The target was the Endospore appendages core domain-containing protein.

Target sequence: MENYSANLSCCANSQKNIVQDKVCINWTASAAPAIIYADNIAQDIYASGYLKVDTGTGPVTLVFYSGGIGGTAVETITVATGSGASFTVRRFDTVTILGTASAETGEFCMTIRYTLI

Starting nanobody (VHH), numbered sequentially along the chain: EVQLVESGGGVVQPGGSLRLSCAASGFTVSNKVMYWYRQAAGIERELIARIVNDENLFYVDSVKGRFTISRDNSENTMYLQMNSLRAEDTGLYYCAKDNPDPESPDDLYIWGQGTLVTVSS

Computed backbone of the complex, before any changes:
Amino acid sequence: MENYSANLSCCANSQKNIVQDKVCINWTASAAPAIIYADNIAQDIYASGYLKVDTGTGPVTLVFYSGGIGGTAVETITVATGSGASFTVRRFDTVTILGTASAETGEFCMTIRYTLI
Amino acid sequence: EVQLVESGGGVVQPGGSLRLSCAASGFTVSNKVMYWYRQAAGIERELIARIVNDENLFYVDSVKGRFTISRDNSENTMYLQMNSLRAEDTGLYYCAKDNPDPESPDDLYIWGQGTLVTVSS
């Protein structure tokens, strides 16, 4: 069955080649930063995902960096223990997790999207 | 070269106040994660305050309500205002920034040299 809708197939099919990678980890935080994601992808990336904080005193903060750890914190997300938060973030290369001396634990997942050149 | 230089330490009576400064060079302090640590004699350094931005500040319970972390981007300097000081606040105070190229777990930060705070009657 042919599709005759307004879909001019060559033109309506001009979507970019988008790669999606999903990363999930269980993490343990401390007062010192821990890297939970670092990329070597040359293209701009964007991601959506969540942080869930299971144990510890909290709060726990995700920091999304441009320019590696110690670079520019382009986004931050702070989550209390027993809670979670979702996010959408663009143009970062590194994610760290910051906790307290109570050694918080939890779950981090995100789907990373970028276009093949 | 990235450097951090603390100043403002001294001797103060209990209940007194001090303001510590952390002058940064080799980077701009704006939108950087920065820390205040302290070290009492015979104890490992402990985090006392952390700043990510003006709306994301962390304090340990022992200093919450008494200490205020801030920074002045035009002076490229981070501050720690310490009020209602107590004897247990005595120690060497360090500022720190994340090390972008750590070689070991012991190399996570770039540290200043520290400034001594003594609270005694």
């Amino acid at each position: 069955m042919e599709n005759y809708s307004a879909n001019l197939s060559c033109c309506a099919n001009s979507q970019k080649n988008i790669v999606q990678d999903k990363v999930c980890i269980n993490w343990t935080a401390s007062a010192a930063p821990a890297i939970i994601y670092a990329d070597n992808i040359a293209q701009d990336i964007y991601a959506s995902g969540y942080l869930k904080v299971d144990t510890g005193t909290g709060p726990v903060t995700l920091v999304f960096y441009s320019g590696g750890i110690g670079g520019t914190a382009v986004e931050t997300i702070t989550v209390a223990t027993g809670s979670g938060a979702s996010f959408t973030v663009r143009r970062f290369d590194t994610v760290t997790i910051l906790g307290t001396a109570s050694a918080e634990t939890g779950e981090f997942c995100m789907t990373i999207r970028y276009t093949l050149i | 070269e990235v450097q951090l230089v603390e100043s403002g330490g001294g001797v103060v009576q209990p209940g007194g106040s001090l303001r510590l400064s952390c002058a940064a060079s080799g980077f701009t302090v704006s939108n950087k994660v920065m820390y205040w640590y302290r070290q009492a004699a015979g104890i490992e350094r402990e985090l006392i305050a952390r700043i990510v931005n003006d709306e994301n500040l962390f304090y340990v319970d022992s200093v919450k309500g008494r200490f205020t972390i801030s920074r002045d981007n035009s002076e490229n300097t981070m501050y720690l205002q310490m009020n209602s000081l107590r004897a247990e606040d005595t120690g060497l105070y360090y500022c720190a920034k994340d090390n972008p190229d750590p070689e070991s777990p012991d190399d996570l930060y770039i540290w200043g040299q520290g400034t001594l705070v003594t609270v005694s009657s």

All structures and binding effects described here were computed, and none was measured.

## Design 1: V52D and Y109F

Set against the starting sequence, V52D with Y109F was at a large disadvantage in predicted binding. The binder's V52, in CDR2, had rested on target V63 and T76, and its Y109, in CDR3, on target A32 and P33. The variant could not be placed reliably. Burying a charge beside a valine may have been costly, although neither replacement was tested alone.

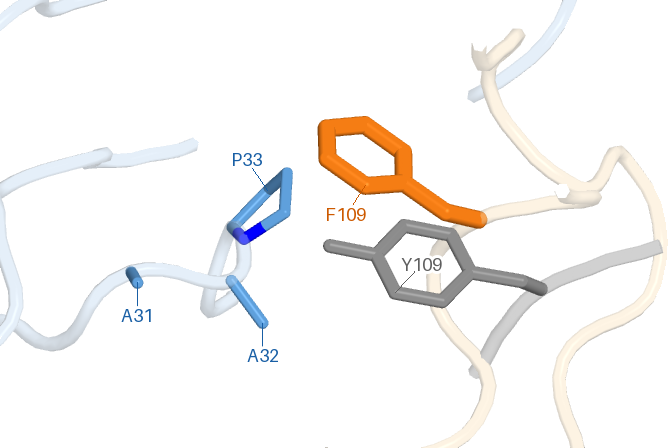
Y109F beside target A31, A32 and P33, with the old side chain gray, the new one orange and target residues blue. Throughout, dashed lines are the polar contacts of just the one model drawn; the text goes by what most predictions agree on, which may be fewer bonds.

## Design 2: N56S and D98Y

After N56S and D98Y, modelled binding moved downward from the parent sequence, still the starting nanobody. In CDR2, serine exchanged the asparagine's hydrogen bond to target T78 for one to T76. In CDR3, tyrosine kept the aspartate's contact with target I69 and reached A32 and P33, but lost the hydrogen bond to Y65. Binder V33 also left target V63.

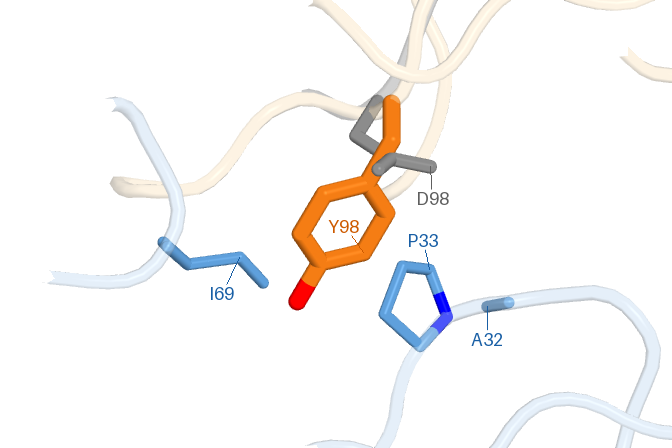
D98Y near target A32, P33 and I69, with the old binder laid onto the new pose.

## Design 3: N31R and Y109I

N31R with Y109I was predicted to bind more loosely than the parent sequence. In CDR1, N31 had formed a backbone-to-backbone hydrogen bond with target A73, whereas arginine only brushed T72 and A73. Isoleucine preserved the packing on target A32 and P33. New contacts from binder Y37 and L108 apparently did not compensate.

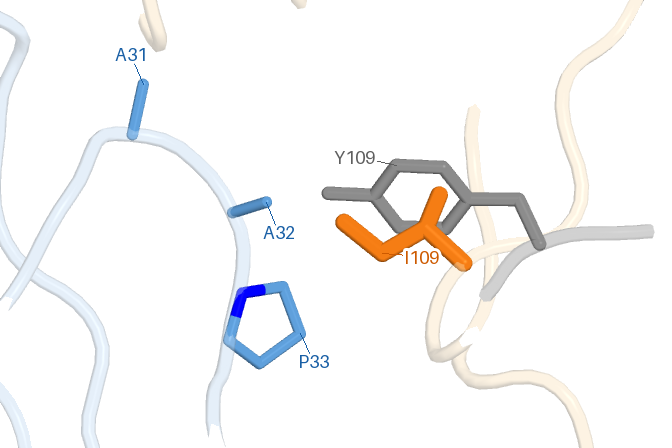
Y109I beside target A31, A32 and P33.

## Design 4: K32V and F58Y

Between K32V with F58Y and the parent sequence, the predicted advantage went to the variant, and both replacements were carried forward. Binder F58, in CDR2, had lain against target P59 and T100. Tyrosine lay against A31 and T100 and hydrogen-bonded to the backbone of A101, suggesting that its hydroxyl suited this loop. In CDR1, valine only grazed target G70 and G71, where lysine had packed on G71, while binder Y35 gained contact with target P33.

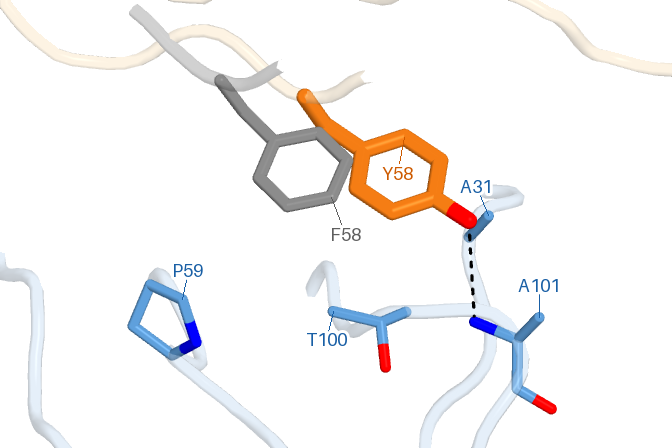
F58Y among target A31, P59, T100 and A101.

## Design 5: Y35F and D98Y

Modelled binding fell far below the new parent sequence after Y35F and D98Y. The CDR1 ring at 35 still met target P33 without its hydroxyl. Tyrosine at 98 spread over target P33, I69 and G70 and gave up the hydrogen bond to Y65. This second setback involving D98Y suggested that a large ring fitted poorly there.

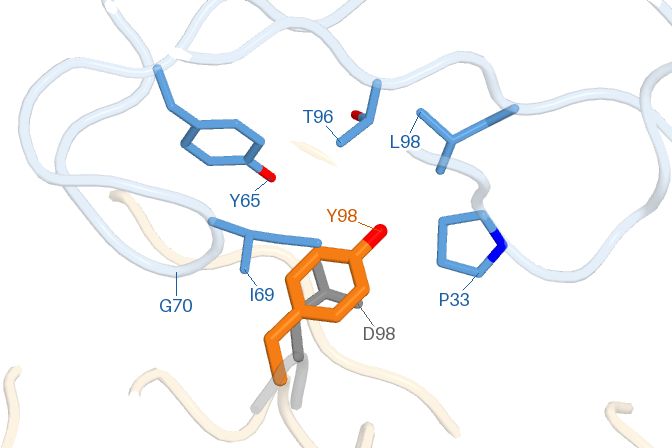
D98Y with target P33, Y65, I69 and G70.

## Design 6: N56R and N99H

N56R with N99H was expected to be much looser than the parent sequence. Binder N56 had hydrogen-bonded to target T61 and T78, while N99, in CDR3, had only skimmed target I69. No dependable pose emerged. Arginine may have been too long to bridge the threonine hydroxyls as a compact amide could.

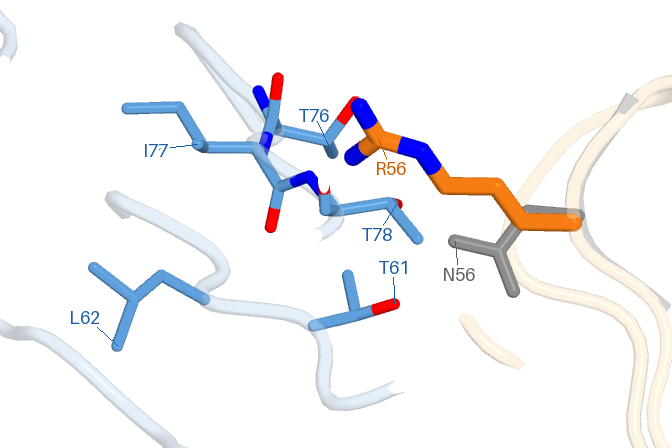
N56R near target T61, T76 and T78, with the variant laid onto the earlier design's pose.

## Design 7: N99R and D101W

N99R with D101W held the advantage in predicted binding and became the parent sequence. Binder D101, in CDR3, had made no lasting contact, but tryptophan settled against target G67 and G68, and neighbouring binder P102 met target I69. Glycines leave their backbone exposed to a flat ring, which plausibly explained the gain. Arginine at 99 still only skimmed target I69, though its contribution could not be excluded.

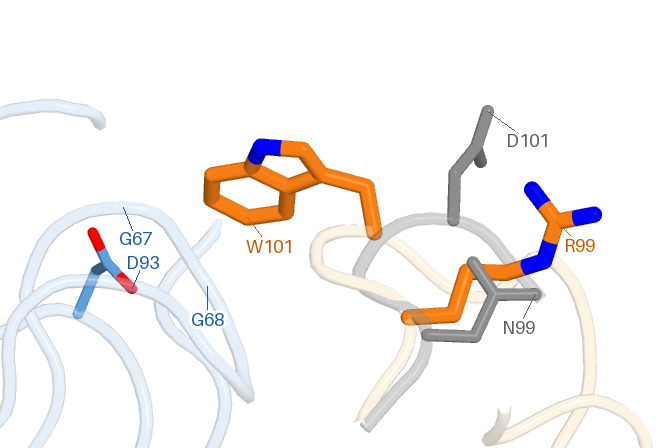
D101W and N99R with target G67, G68 and D93.

## Design 8: Y58D and R99Y

With Y58D and R99Y, computed binding dropped steeply from the parent sequence, and the binder's placement became uncertain. Aspartate lacked the ring that had covered target A31 and T100, and probably the reach to bond with A101. Binder R99 had been marginal to the interface, so position 58 was the likelier cause.

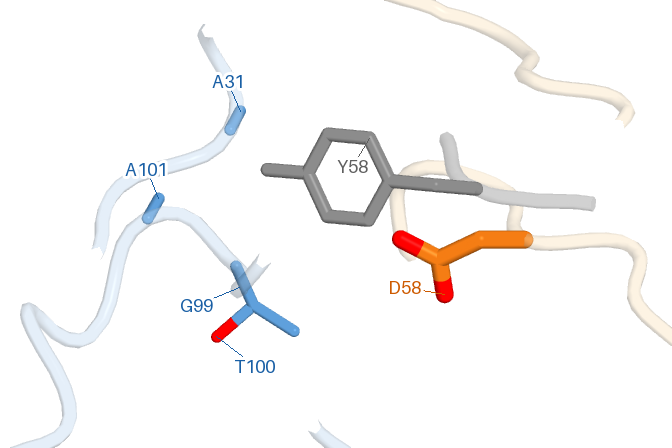
Y58D beside target A31, G99, T100 and A101.

## Design 9: R50K and N56V

R50K with N56V was predicted to be far looser than the parent sequence. Binder R50, in CDR2, had hydrogen-bonded to the backbones of target A31 and G99 while leaning on L98. Lysine retained the charge but not the branched set of donors, and valine could not replace the bonds from binder N56 to target T61 and T78. No reliable pose was available to check either explanation.

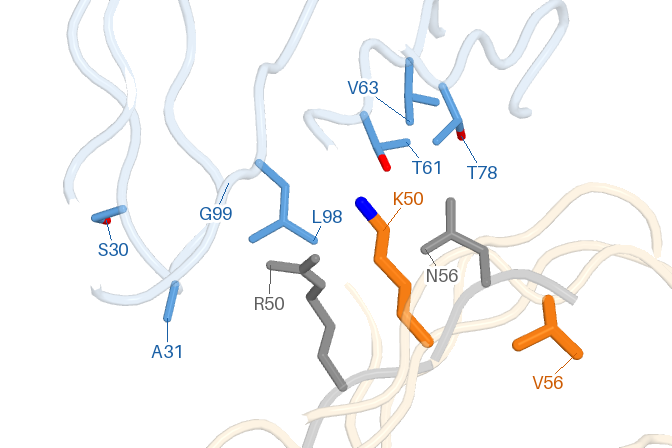
R50K and N56V with target A31, T61, T78, L98 and G99.

## Design 10: R50Y and N56D

For R50Y with N56D versus the parent sequence, predicted binding strongly favored the parent. Tyrosine kept the packing on target L98 and the bond to G99, but touched A31 without bonding to it. Aspartate held target T78 and released T61. Each position thus stopped bridging its partners through hydrogen bonds, a possible cost despite new bonds from binder D98 and W101.

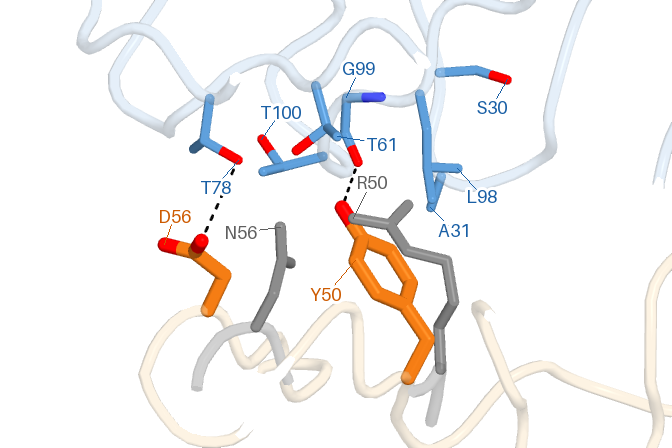
R50Y and N56D with target A31, T61, T78, L98 and G99.

## Design 11: N31M and V52Y

After N31M and V52Y, modelled binding moved below the parent sequence. Both binder positions had been only lightly engaged. Methionine now met target T72 and made a backbone bond with A73, while tyrosine covered target T61, V63 and T76 and bonded to T61. However, binder N56 lost target T61 and binder Y58 lost target A31, so the larger residues may have displaced useful neighbours.

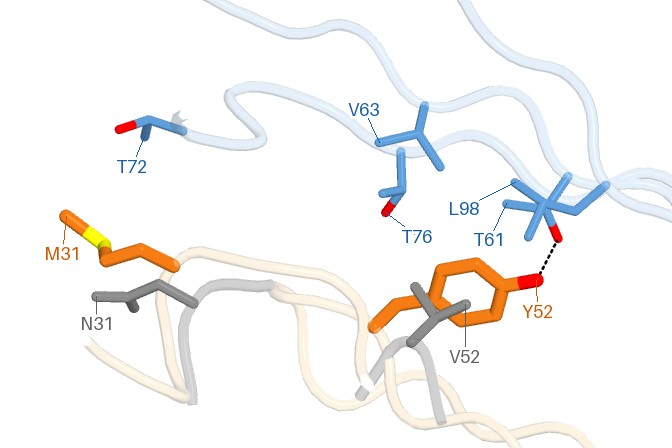
V52Y and N31M with target T61, V63, T72 and T76.

## Design 12: Y58A and L108I

Y58A with L108I was expected to bind much more weakly than the parent sequence. Alanine retained none of the tyrosine's contacts with target A31, T100 and A101. Binder position 108, in CDR3, grazed target P33 with either side chain, which pointed to the missing ring as the main loss.

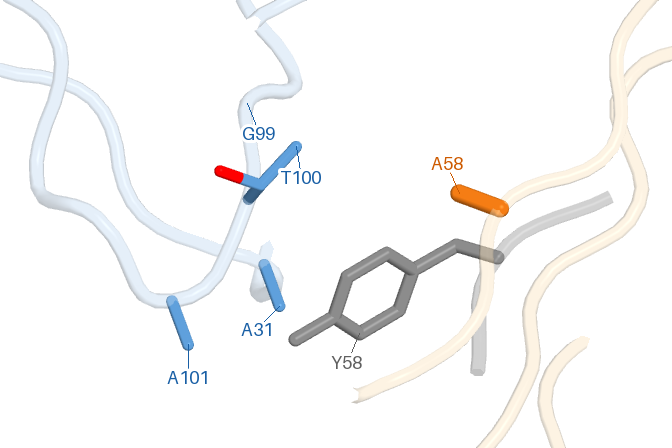
Y58A beside target A31, G99, T100 and A101.

## Design 13: Y58F and W101S

Y58F with W101S ceded the predicted advantage to the parent sequence. Phenylalanine kept target T100 but lost A31 and the bond to A101. Serine made no lasting contact where tryptophan had covered target G67 and G68, and binder P102 left target I69. Either replacement could have accounted for the decline.

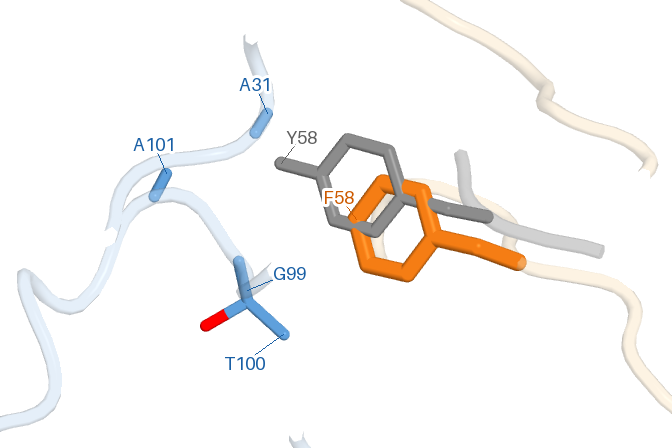
Y58F beside target A31, G99, T100 and A101.

## Design 14: D98E and Y109F

Following D98E and Y109F, modelled binding moved neither clearly up nor down, and the parent sequence was retained. Where aspartate had packed only on target I69, the longer glutamate also reached P33 and hydrogen-bonded to Y65 and the G70 backbone, for no evident net benefit. Phenylalanine kept target P33, suggesting that the hydroxyl of binder Y109 was dispensable.

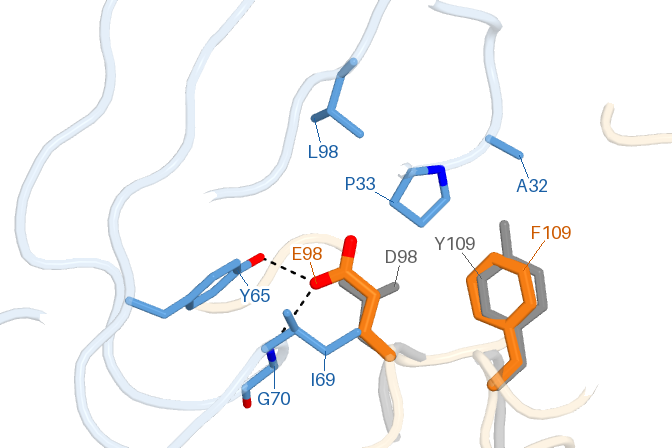
D98E and Y109F with target P33, Y65, I69 and G70.

## Design 15: D98G and E103L

D98G with E103L was predicted to bind more tightly and became the parent sequence. Glycine only brushed target I69 and G70, and CDR3 position 103 had no steady contact before or after. Elsewhere, binder V33 shifted from target L98 to Y65, framework L47 reached target A32, and binder K97 packed against target G70. Binder Y58 lost its bond to target A101, and binder P102 left target I69. These exchanges did not clearly explain the gain, although glycine may have let the loop resettle.

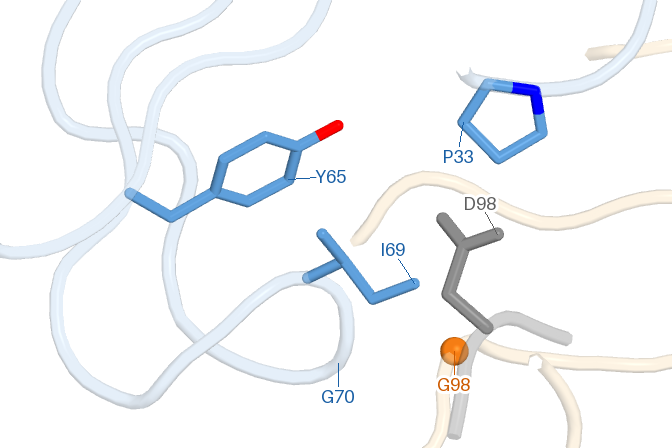
D98G with target P33, Y65, I69 and G70.

## Design 16: G98D and W101S

Against the new parent sequence, G98D with W101S was at a large predicted disadvantage. The restored aspartate bonded to target Y65 and packed on I69, but binder V33 and L47 lost their recent gains. Serine merely grazed target I69, whereas tryptophan had covered G67, G68 and D93. Both the reversal at 98 and the loss of the ring probably mattered.

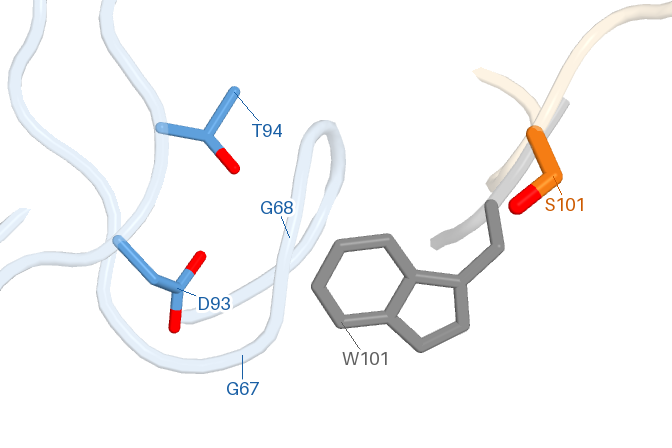
W101S beside target G67, G68, D93 and T94.

## Design 17: N56W and R99G

Computed binding declined from the parent sequence after N56W and R99G. Tryptophan rested on target T78 without the asparagine's hydrogen bonds to T61 and T78, and binder L47 lost target A32. Position 99 stayed in faint contact with target I69 and G70. Packing appeared a poor substitute for polar recognition of the threonines.

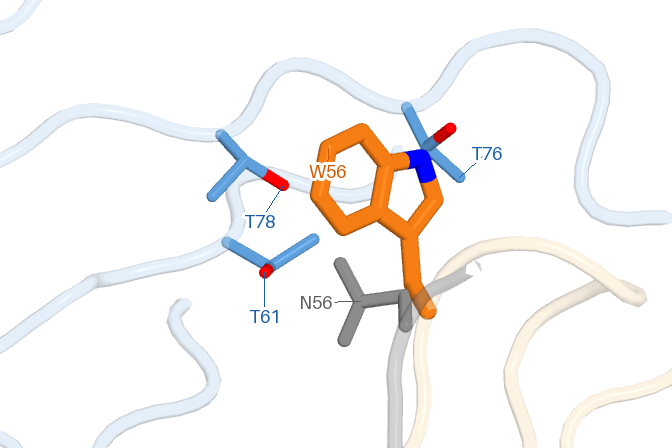
N56W beside target T61, T76 and T78.

## Design 18: R50W and R99W

R50W with R99W was expected to be far looser than the parent sequence, and it yielded no trustworthy pose. A rigid indole at binder position 50 probably could not reproduce the arginine's bridge between the backbones of target A31 and G99. The effect of the second tryptophan, at a lightly engaged position, remained unresolved.

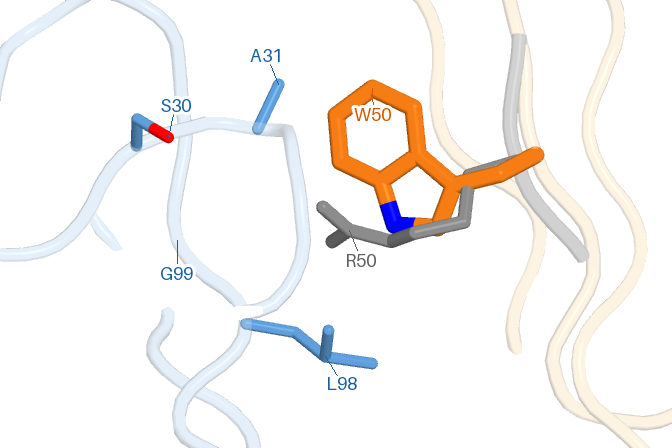
R50W near target S30, A31, L98 and G99, with the variant laid onto the earlier design's pose.

## Design 19: Y58F and G98L

Between Y58F with G98L and the parent sequence, predicted binding favored the parent. Phenylalanine preserved the packing on target A31 and T100. Leucine pressed against target P33 and I69, and despite other new contacts, binder L47 lost target A32 and binder K97 lost its packing on target G70. Added bulk may have undone the arrangement that glycine allowed.

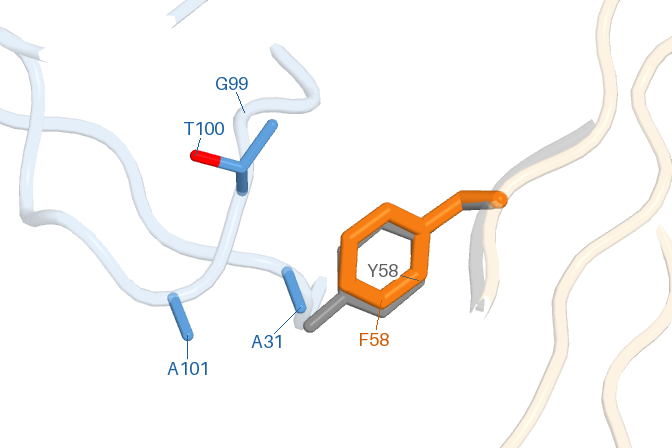
Y58F with target A31, G99, T100 and A101.

## The final design and what the predictions favored

Design 15 was the best overall, with far better predicted binding than the start and a confidently modelled interface. It carried K32V, F58Y, D98G, N99R, D101W and E103L.

Final sequence: EVQLVESGGGVVQPGGSLRLSCAASGFTVSNVVMYWYRQAAGIERELIARIVNDENLYYVDSVKGRFTISRDNSENTMYLQMNSLRAEDTGLYYCAKGRPWPLSPDDLYIWGQGTLVTVSS

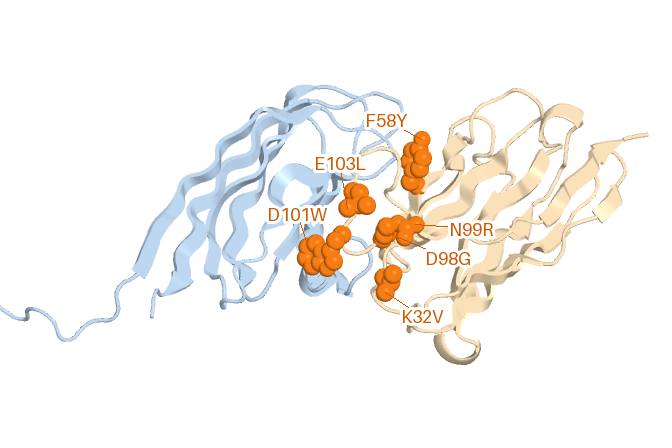
The final complex, with the target pale blue, the binder pale orange and side chains that differ from the start as orange spheres.

Because replacements came in pairs, the preferences of single positions remained inferences. In the binder's CDR2, the predictions favored arginine at 50 to link the backbones of target A31 and G99, asparagine at 56 to bridge target T61 and T78, and an aromatic ring at 58, preferably tyrosine, against target A31 and T100. In CDR3, they favored tryptophan at 101 over target G67 and G68, together with glycine at 98. Supporting contacts came from binder Y35 and Y109 on target P33, binder V33 on target Y65, and hydrogen bonds from binder N31 and K97 to the target backbone.

The predictions argued against replacing binder R50 or N56, removing the rings at 58 or 101, placing aspartate or tyrosine at 52, and putting tyrosine or leucine at 98. Extra contacts alone were a poor guide: the favored designs added ring packing on the target's loops while keeping the hydrogen-bond bridges of binder R50 and N56 intact.